User: The target is 2-amino-4-hydroxy-6-hydroxymethyldihydropteridine pyrophosphokinase from Verrucomicrobiae: MATVICPRSALVALGSNLGPSEELIHLAIDLLQKHVDARIVTSALWKTTPMDCPEGSPSFVNAAMALHANSDLDPESLLHTLLSIEAKLGRKRSGIANEPRPMDMDLIACGPHQRESTLLTLPHPRFHLRPFVLAPLSEVAPDWILPGQEKTIETLWLDMKESQSNLGLSRLT

The starting design is a 64-residue minibinder: MREMYAAYLAKMKALPPEDRHPYFLRIKFEVFDELKSSGEYESNPEVREEFREFLRIMVEELDQ

The predicted pose of the binder on its target:
């Protein structure tokens, strides 16, 4: 049953390609749970092969969360929390390009909010083009329609699978 | 739990609070690299589960 994302809901994508990526994703989820008054639904972990990296580059581990809060979520406040968790888990701000990242947490959508600033674009402008984002999102919010989209997340994911024979993804068990 | 995890946690608790976060960042990689090089990380789900729990406890100590 298709539904428009409600003001008390949010979607967060997670990724890691440095160090103990699976453990860091679980830690990030635990830390977010401590900071938000929300029920968190998590996807399985997914492994991806980086397409634009040198041969032998570490794979990404990706996941997603759906937040179901008890009150309307503020996108800038939630972003601040995500950035603080990234820093705690070792995200470096050295300015060196293409540094591996122990933890990326991307705000994909926060209720009906739309943003277009240097700090935050909502919904995330490329989520629907990324199999490593769509696959885990389809597990936590398959029926949701995000601002600017006409299709559910599940339909976006199925269309992507139909259009490509090899997405470079495997679900971890 | 591995005895080496208890040693790392004891060392962390003995550090000044401002030194604990850099210690955590370093130890998570050192232990991970050791577990990978021994082959244990990839071959044994219980090793991964123990390591996850160790990291969770270290993060809890950062908040103290």
């Amino acid at each position: 049953m298709a539904t428009v994302i409600c003001p008390r809901s949010a979607l967060v994508a997670l990724g890691s390609n440095l160090g103990p990526s699976e453990e860091l994703i679980h830690l990030a989820i635990d830390l977010l749970q401590k900071h938000v008054d929300a029920r968190i639904v998590t996807s399985a972990l997914w492994k991806t092969t980086p397409m634009d990296c040198p041969e032998g580059s570490p794979s990404f581990v990706n996941a997603a969360m759906a937040l179901h809060a008890n009150s309307d979520l503020d996108p800038e406040s939630l972003l601040h929390t995500l950035l603080s968790i990234e820093a705690k888990l070792g995200r470096k701000r050295s300015g060196i390009a293409n540094e591996p990242r122990p933890m990326d947490m991307d705000l994909i959508a926060c209720g009906p909010h739309q943003r277009e600033s240097t700090l935050l674009t909502l919904p995330h402008p490329r989520f629907h083009l990324r199999p490593f984002v769509l696959a885990p999102l389809s597990e936590v919010a398959p029926d949701w329609i995000l601002p600017g989209q006409e299709k559910t997340i599940e339909t976006l994911w199925l269309d992507m699978k139909e259009s490509q024979s090899n997405l470079g993804l495997s679900r971890l068990t | 739990m591995r005895e080496m995890y208890a040693a790392y946690l004891a060392k962390m608790k003995a550090l000044p609070p401002e030194d604990r976060h850099p210690y955590f960042l370093r130890i998570k990689f050192e232990v991970f690299d050791e577990l990978k090089s021994s082959g244990e990380y990839e071959s044994n789900p219980e090793v991964r589960e123990e390591f996850r729990e160790f990291l969770r406890i270290m993060v809890e100590e950062l908040d103290q």

Where do they meet?

Advisor: The site includes the target's L18, G19 and P20 loop, a helical stretch from E22 to K34, helical A87 to L89, and loop residues G90 and P102. The binder meets it with helices 2 and 3 and the loop residue Y41. All structures and binding effects here are model predictions, not experimental findings. Each variant is built on and compared with the incumbent, the best design so far.

User: What does F32H do to the binder?

Advisor: It is predicted to be deleterious, so the starting design stays. Histidine lies against the target's G19 and P20 just as phenylalanine does. Glycine and proline offer a shallow, largely nonpolar surface, which probably suits the larger, more hydrophobic ring.

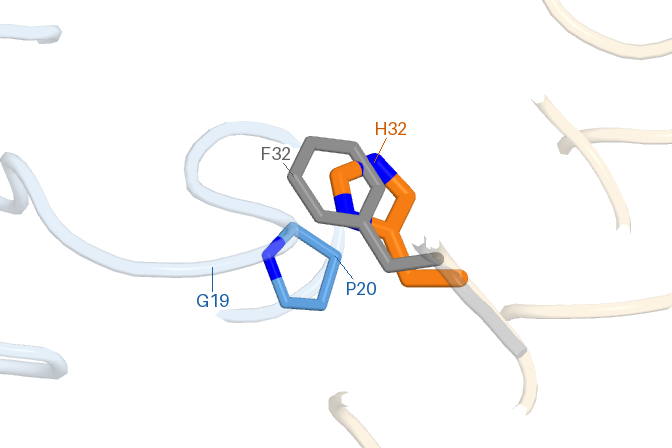
F32H beside the target's G19 and P20, with the old side chain gray, the new one orange and target residues blue. Only one of the repeated predictions is pictured each time, with dashes for its possible hydrogen bonds; the description keeps to bonds found in a majority of the models.

User: What about H21Q/F29I?

Advisor: Computed binding goes up, making this the incumbent. In helix 2, H21 hydrogen-bonds to the backbone of the target's K88, while the flexible amide of Q21 reaches the backbones of both A87 and K88. F29 covers the target's L18, G19 and P20, whereas I29 only grazes the last two. The binder's L25 and L62 also gain contacts with the target's L89 and K88, respectively. Neither mutation can be credited alone.

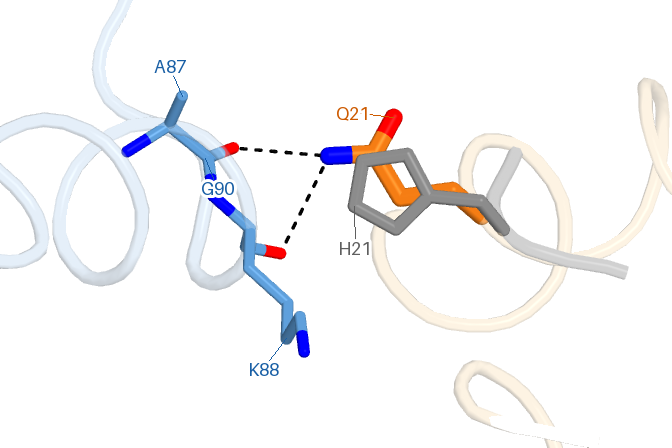
H21Q with the target's A87, K88 and G90.

User: And I29F/L62Y?

Advisor: Computed binding drops sharply. The restored F29 touches the target's L18 and G19, and Y62 in helix 3 replaces leucine's packing against the target's K88 with a hydrogen bond to its backbone. However, the binder's F24 loses the target's L89. The added bulk may disturb how the helices sit.

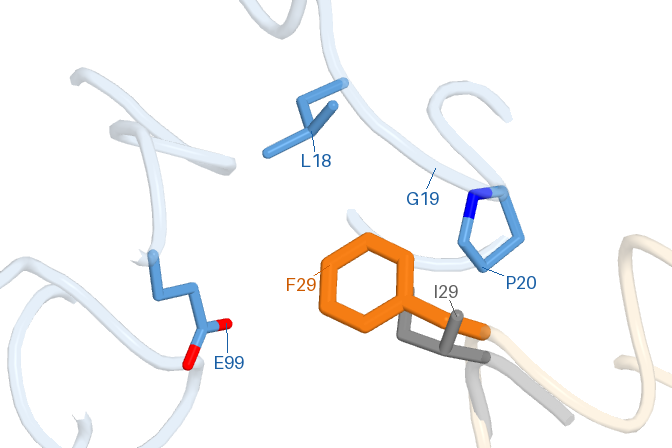
I29F with the target's L18, G19, P20 and E99.

User: How does F24H/Y41F fare?

Advisor: It is predicted to be strongly deleterious, with no reliable binding pose. The mutations put a polar ring where F24 meets the target's hydrophobic L89 and remove the hydroxyl that Y41 can offer the target's E23. Either could matter.

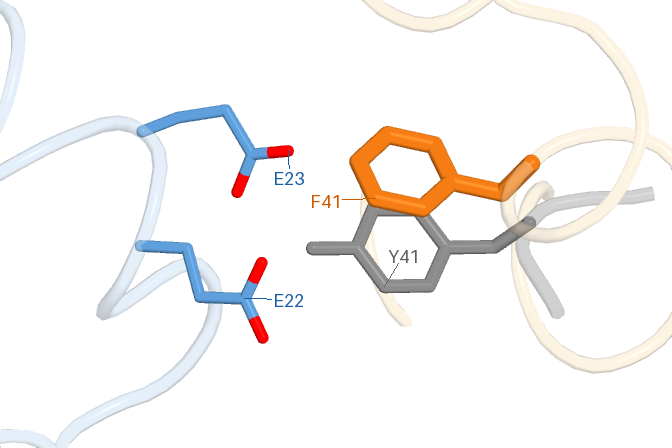
Y41F with the target's E22 and E23.

User: What happens with L25V/R56K?

Advisor: The pair is predicted to be neutral and is not carried forward. The shorter V25 keeps the target's G90 but loses L89, while K56 rests on the target's L27 as arginine does. Both substitutions preserve side-chain character, which may explain the tolerance.

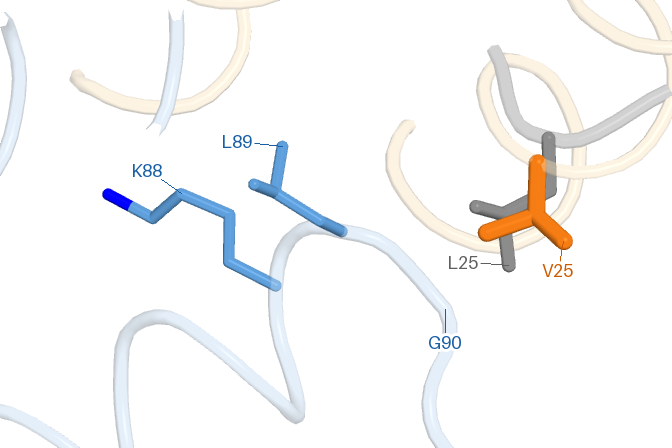
L25V with the target's K88, L89 and G90.

User: What about F32H on the current incumbent?

Advisor: Computed binding goes down again. Both rings still contact the target's G19 and P20, suggesting that the chemistry of the contact matters as well as its presence.

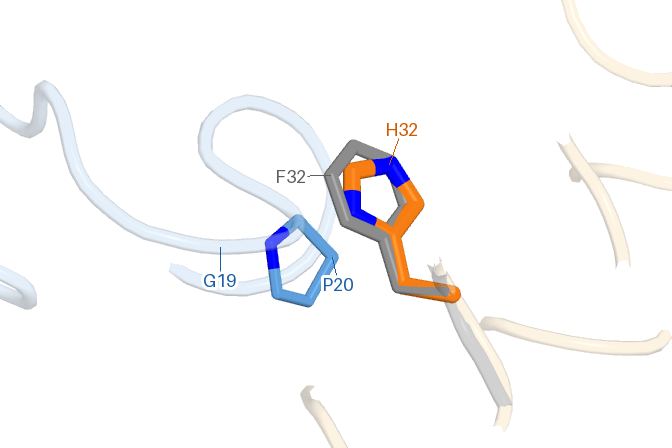
F32H with the target's G19 and P20.

User: And F32H/R52H together?

Advisor: That is predicted to be strongly deleterious, and the binder's placement becomes uncertain. In the incumbent, R52 of helix 3 lies along the target's E23 and H26 and hydrogen-bonds to H26. A shorter histidine may fail to reach, compounding the cost of F32H.

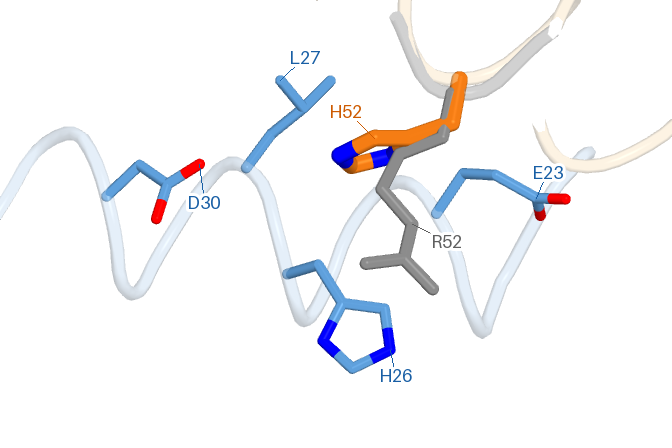
R52H with the target's E23, H26, L27 and D30.

User: What does F24V/F51L do?

Advisor: Computed binding falls steeply. V24 has no lasting target contact in place of phenylalanine's with L89, and L51 keeps the target's P20 but loses E23. The binder's K28 gains a hydrogen bond to the target's L89 backbone, but Q21 and R52 each lose one, and R56 nears the target's like-charged K34. Shrinking both rings seems to unsettle the wider interface.

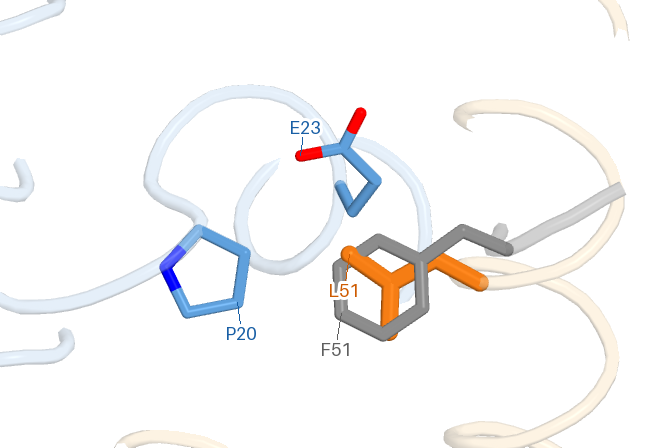
F51L with the target's P20 and E23.

User: How about F32L/L55Y?

Advisor: The prediction is strongly deleterious, with no dependable pose. The incumbent's L55, in helix 3, fits among the target's P20, E23 and L27. Tyrosine might crowd that spot, while leucine at 32 gives up the flat ring over the target's G19 and P20.

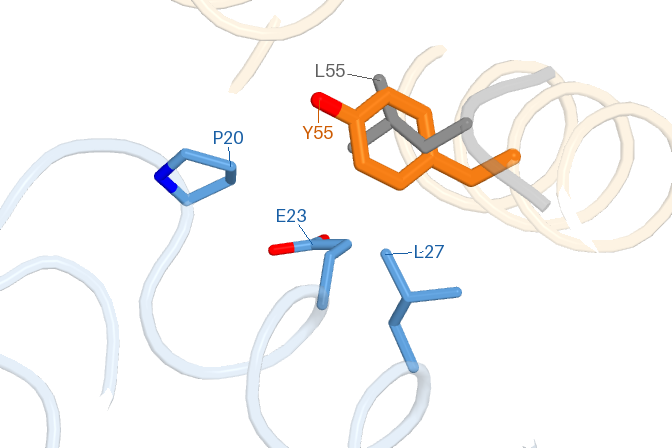
L55Y with the target's P20, E23 and L27.

User: And Y41H/R56I?

Advisor: Computed binding goes down. Like tyrosine, H41 touches and hydrogen-bonds to the target's E23, and I56 keeps arginine's contact with the target's L27. The binder's L55 loses L27, but the contacts otherwise explain little.

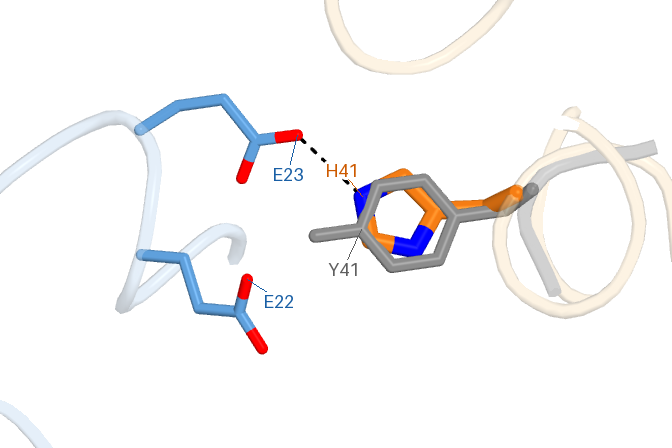
Y41H with the target's E22 and E23.

User: What comes of R52Y/E53L?

Advisor: It is predicted to be beneficial and becomes the incumbent. Y52 keeps arginine's contacts with the target's E23 and H26, adds L27, and hydrogen-bonds to D30 instead of H26, although the binder's L55 loses L27. A ring tipped with a hydroxyl plausibly suits this mixed nonpolar and acidic surface. Position 53 makes no stable target contact either way, but an indirect effect remains possible.

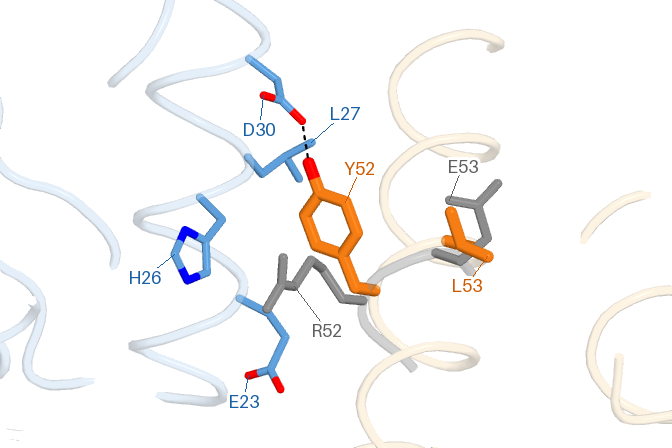
R52Y/E53L with the target's E23, H26, L27 and D30.

User: What about R48H/F51K?

Advisor: Computed binding plunges, and no trustworthy pose emerges. The incumbent's R48 forms salt bridges with the target's E22 and E23, which a mostly uncharged histidine is unlikely to sustain. Lysine also replaces the ring of F51, which covers the target's P20 and E23. The two effects cannot be separated.

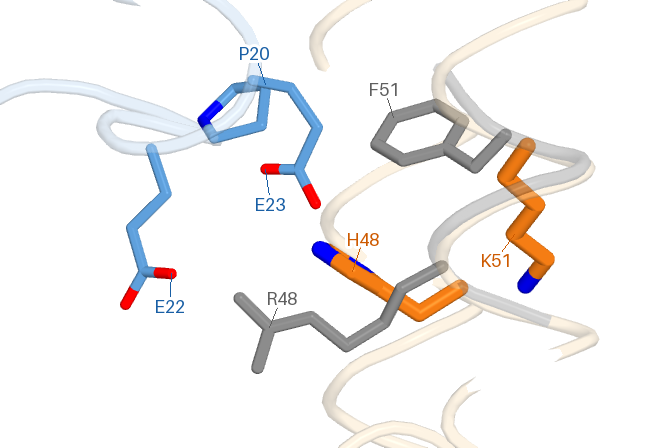
R48H/F51K laid onto the earlier design's pose, with the target's P20, E22 and E23.

User: What does V59M do by itself?

Advisor: It is predicted to be strongly deleterious. V59 in helix 3 sits against the target's L27 and L31, while methionine keeps only L31. The binder's F24 and L62 also lose the target's L89 and K88, respectively. Although both side chains are hydrophobic, the longer one probably fits poorly and displaces its neighbours.

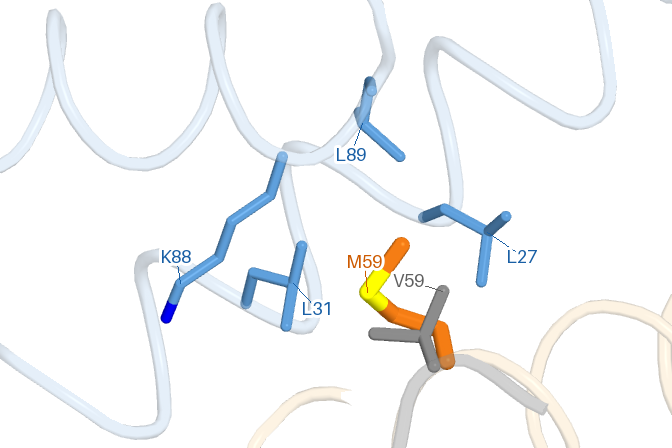
V59M with the target's L27, L31, K88 and L89.

User: And F32L/Y52L?

Advisor: Computed binding goes far down, leaving the pose unresolved. The binder gives up one ring over the target's G19 and P20 and another along E23, H26 and L27. Leucine also cannot replace tyrosine's hydrogen bond to the target's D30.

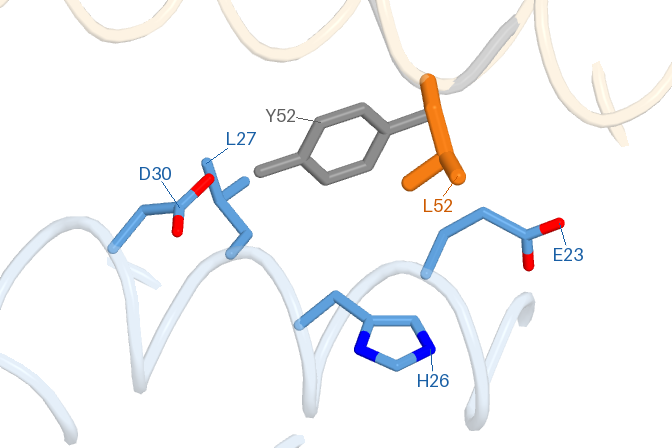
Y52L laid onto the earlier design's pose, with the target's E23, H26, L27 and D30.

User: How does F32L/E60Y turn out?

Advisor: This too is predicted to be strongly deleterious and lacks a reliable pose. Tyrosine removes the charge behind E60's salt bridge with the target's K34. F32L is common to three variants with large predicted losses, which makes it suspect, though it never appears alone.

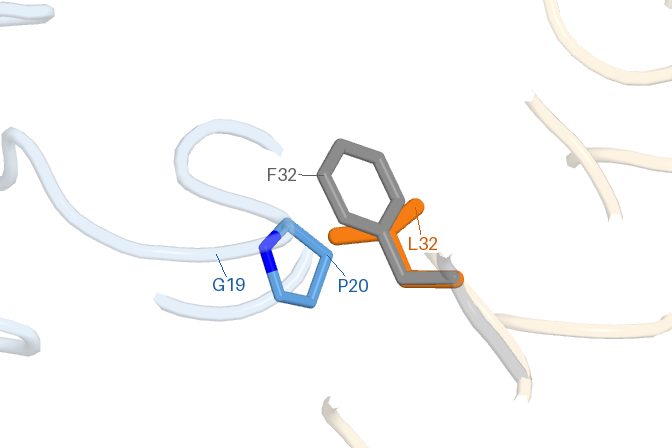
F32L laid onto the earlier design's pose, with the target's G19 and P20.

User: What about K28S?

Advisor: Computed binding goes up, and this is the new incumbent. K28 in helix 2 only brushes the target's L24, L89 and P102, whereas serine sits against P20. The binder's F24 gains the target's L24, and L25 trades the target's L89 for P102. The binder's Q21 now rests against the target's K88 but loses its hydrogen bond to A87. Removing a long, charged side chain from nonpolar surroundings probably lets the helix settle more snugly.

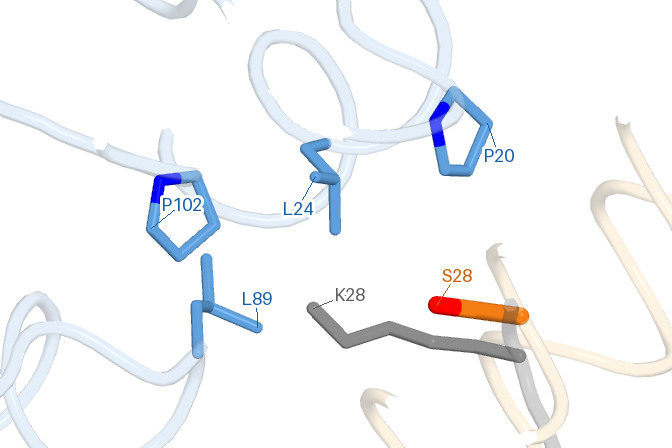
K28S with the target's P20, L24, L89 and P102.

User: And reverting with Y52R?

Advisor: The reversion is predicted to be deleterious. Arginine forms a salt bridge with the target's E23 but gives up tyrosine's packing on H26 and L27 and its hydrogen bond to D30. A new salt bridge from the binder's R56 to the target's D30 does not compensate. Since L53 is unchanged, this supports a contribution from tyrosine itself.

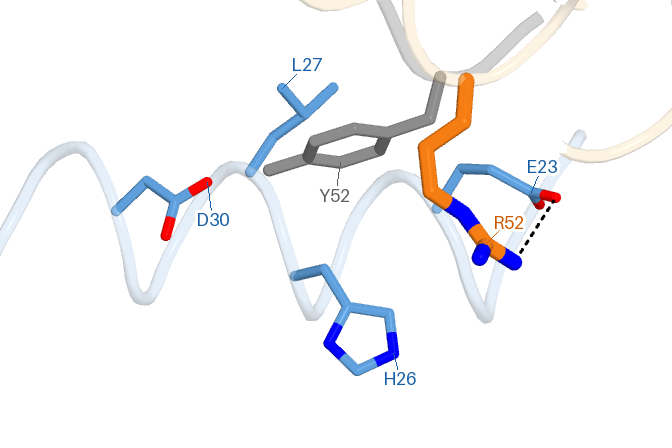
Y52R with the target's E23, H26, L27 and D30.

User: What does F32P/L62W do?

Advisor: Computed binding drops heavily. P32 keeps the target's P20 but loses G19, and proline may distort helix 2. W62 touches the target's K88 as leucine does, yet the binder's Q21 loses K88 and Y41 stops packing against the target's E23. Salt bridges gained by the binder's R48, with the target's E22 and E23, and R56, with D30, fail to offset the losses.

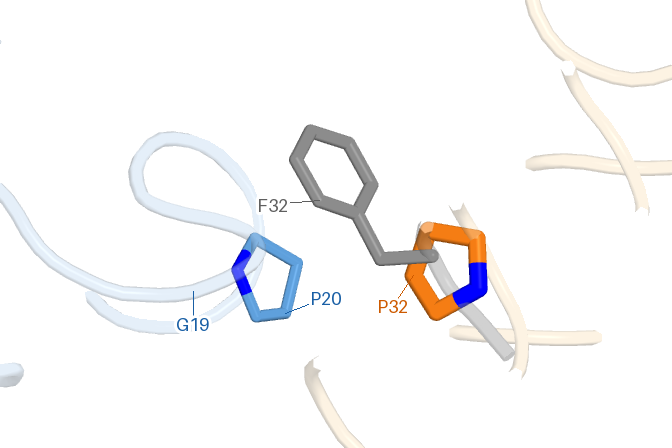
F32P with the target's G19 and P20.

User: And F32Y/L55Y?

Advisor: It is predicted to be strongly deleterious, with no settled pose. Y32 brings a hydroxyl to the ring over the target's G19 and P20, and Y55 adds bulk where leucine meets the target's P20 and E23. Crowding would fit both variants containing L55Y, but each also changes F32.

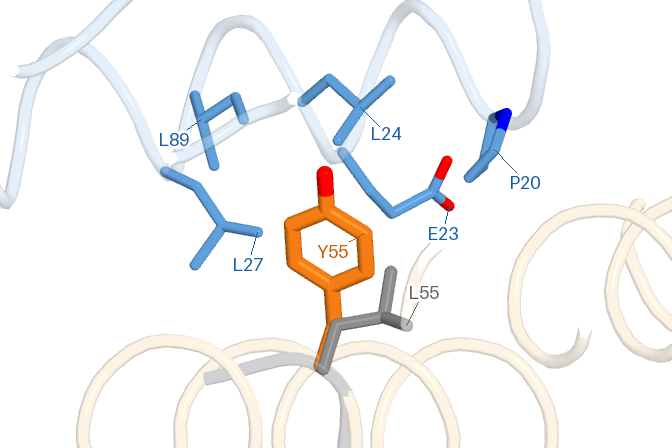
L55Y laid onto the earlier design's pose, with the target's P20, E23, L24, L27 and L89.

User: Which design is best overall?

Advisor: The one carrying H21Q/K28S/F29I/R52Y/E53L, which has a confidently modelled interface and far better predicted binding than the start: MREMYAAYLAKMKALPPEDRQPYFLRISIEVFDELKSSGEYESNPEVREEFYLFLRIMVEELDQ

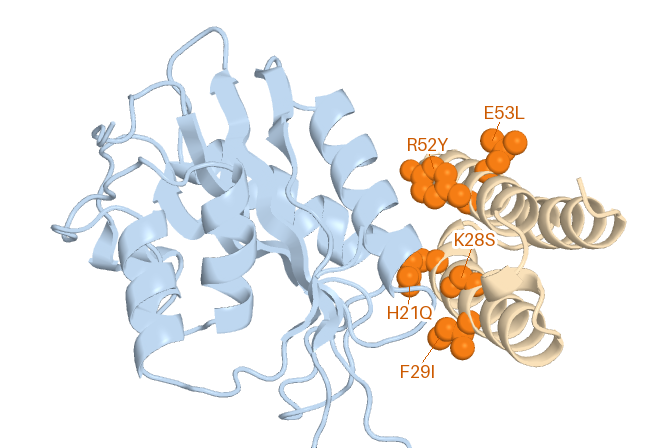
The final complex, with the target pale blue, the binder pale orange and side chains that differ from the start as orange spheres.

User: So what does this target want from a binder?

Advisor: The predictions favor close, mostly nonpolar packing with a few well-placed hydrogen bonds. Single mutations give the clearest evidence: phenylalanine at binder position 32 over the target's G19 and P20, small serine at 28 beside P20, tyrosine at 52 spanning E23 to D30, and compact valine at 59 against L31.

Paired mutations suggest, less firmly, keeping F24 against the target's L24 and L89, F51 and L55 against P20 and E23, and Y41 hydrogen-bonded to E23. They also favor I29 by the target's L18, and Q21 and L62 at its K88, where the binder's D63 forms a salt bridge. Binder positions 25 and 56 appear to tolerate conservative changes.

The predictions disfavor replacing F32, lengthening the side chains at 28 or 59, and trading Y52's broad contact for a salt bridge. Large aromatics at 55 or 62 also look risky, though they appear only alongside other mutations.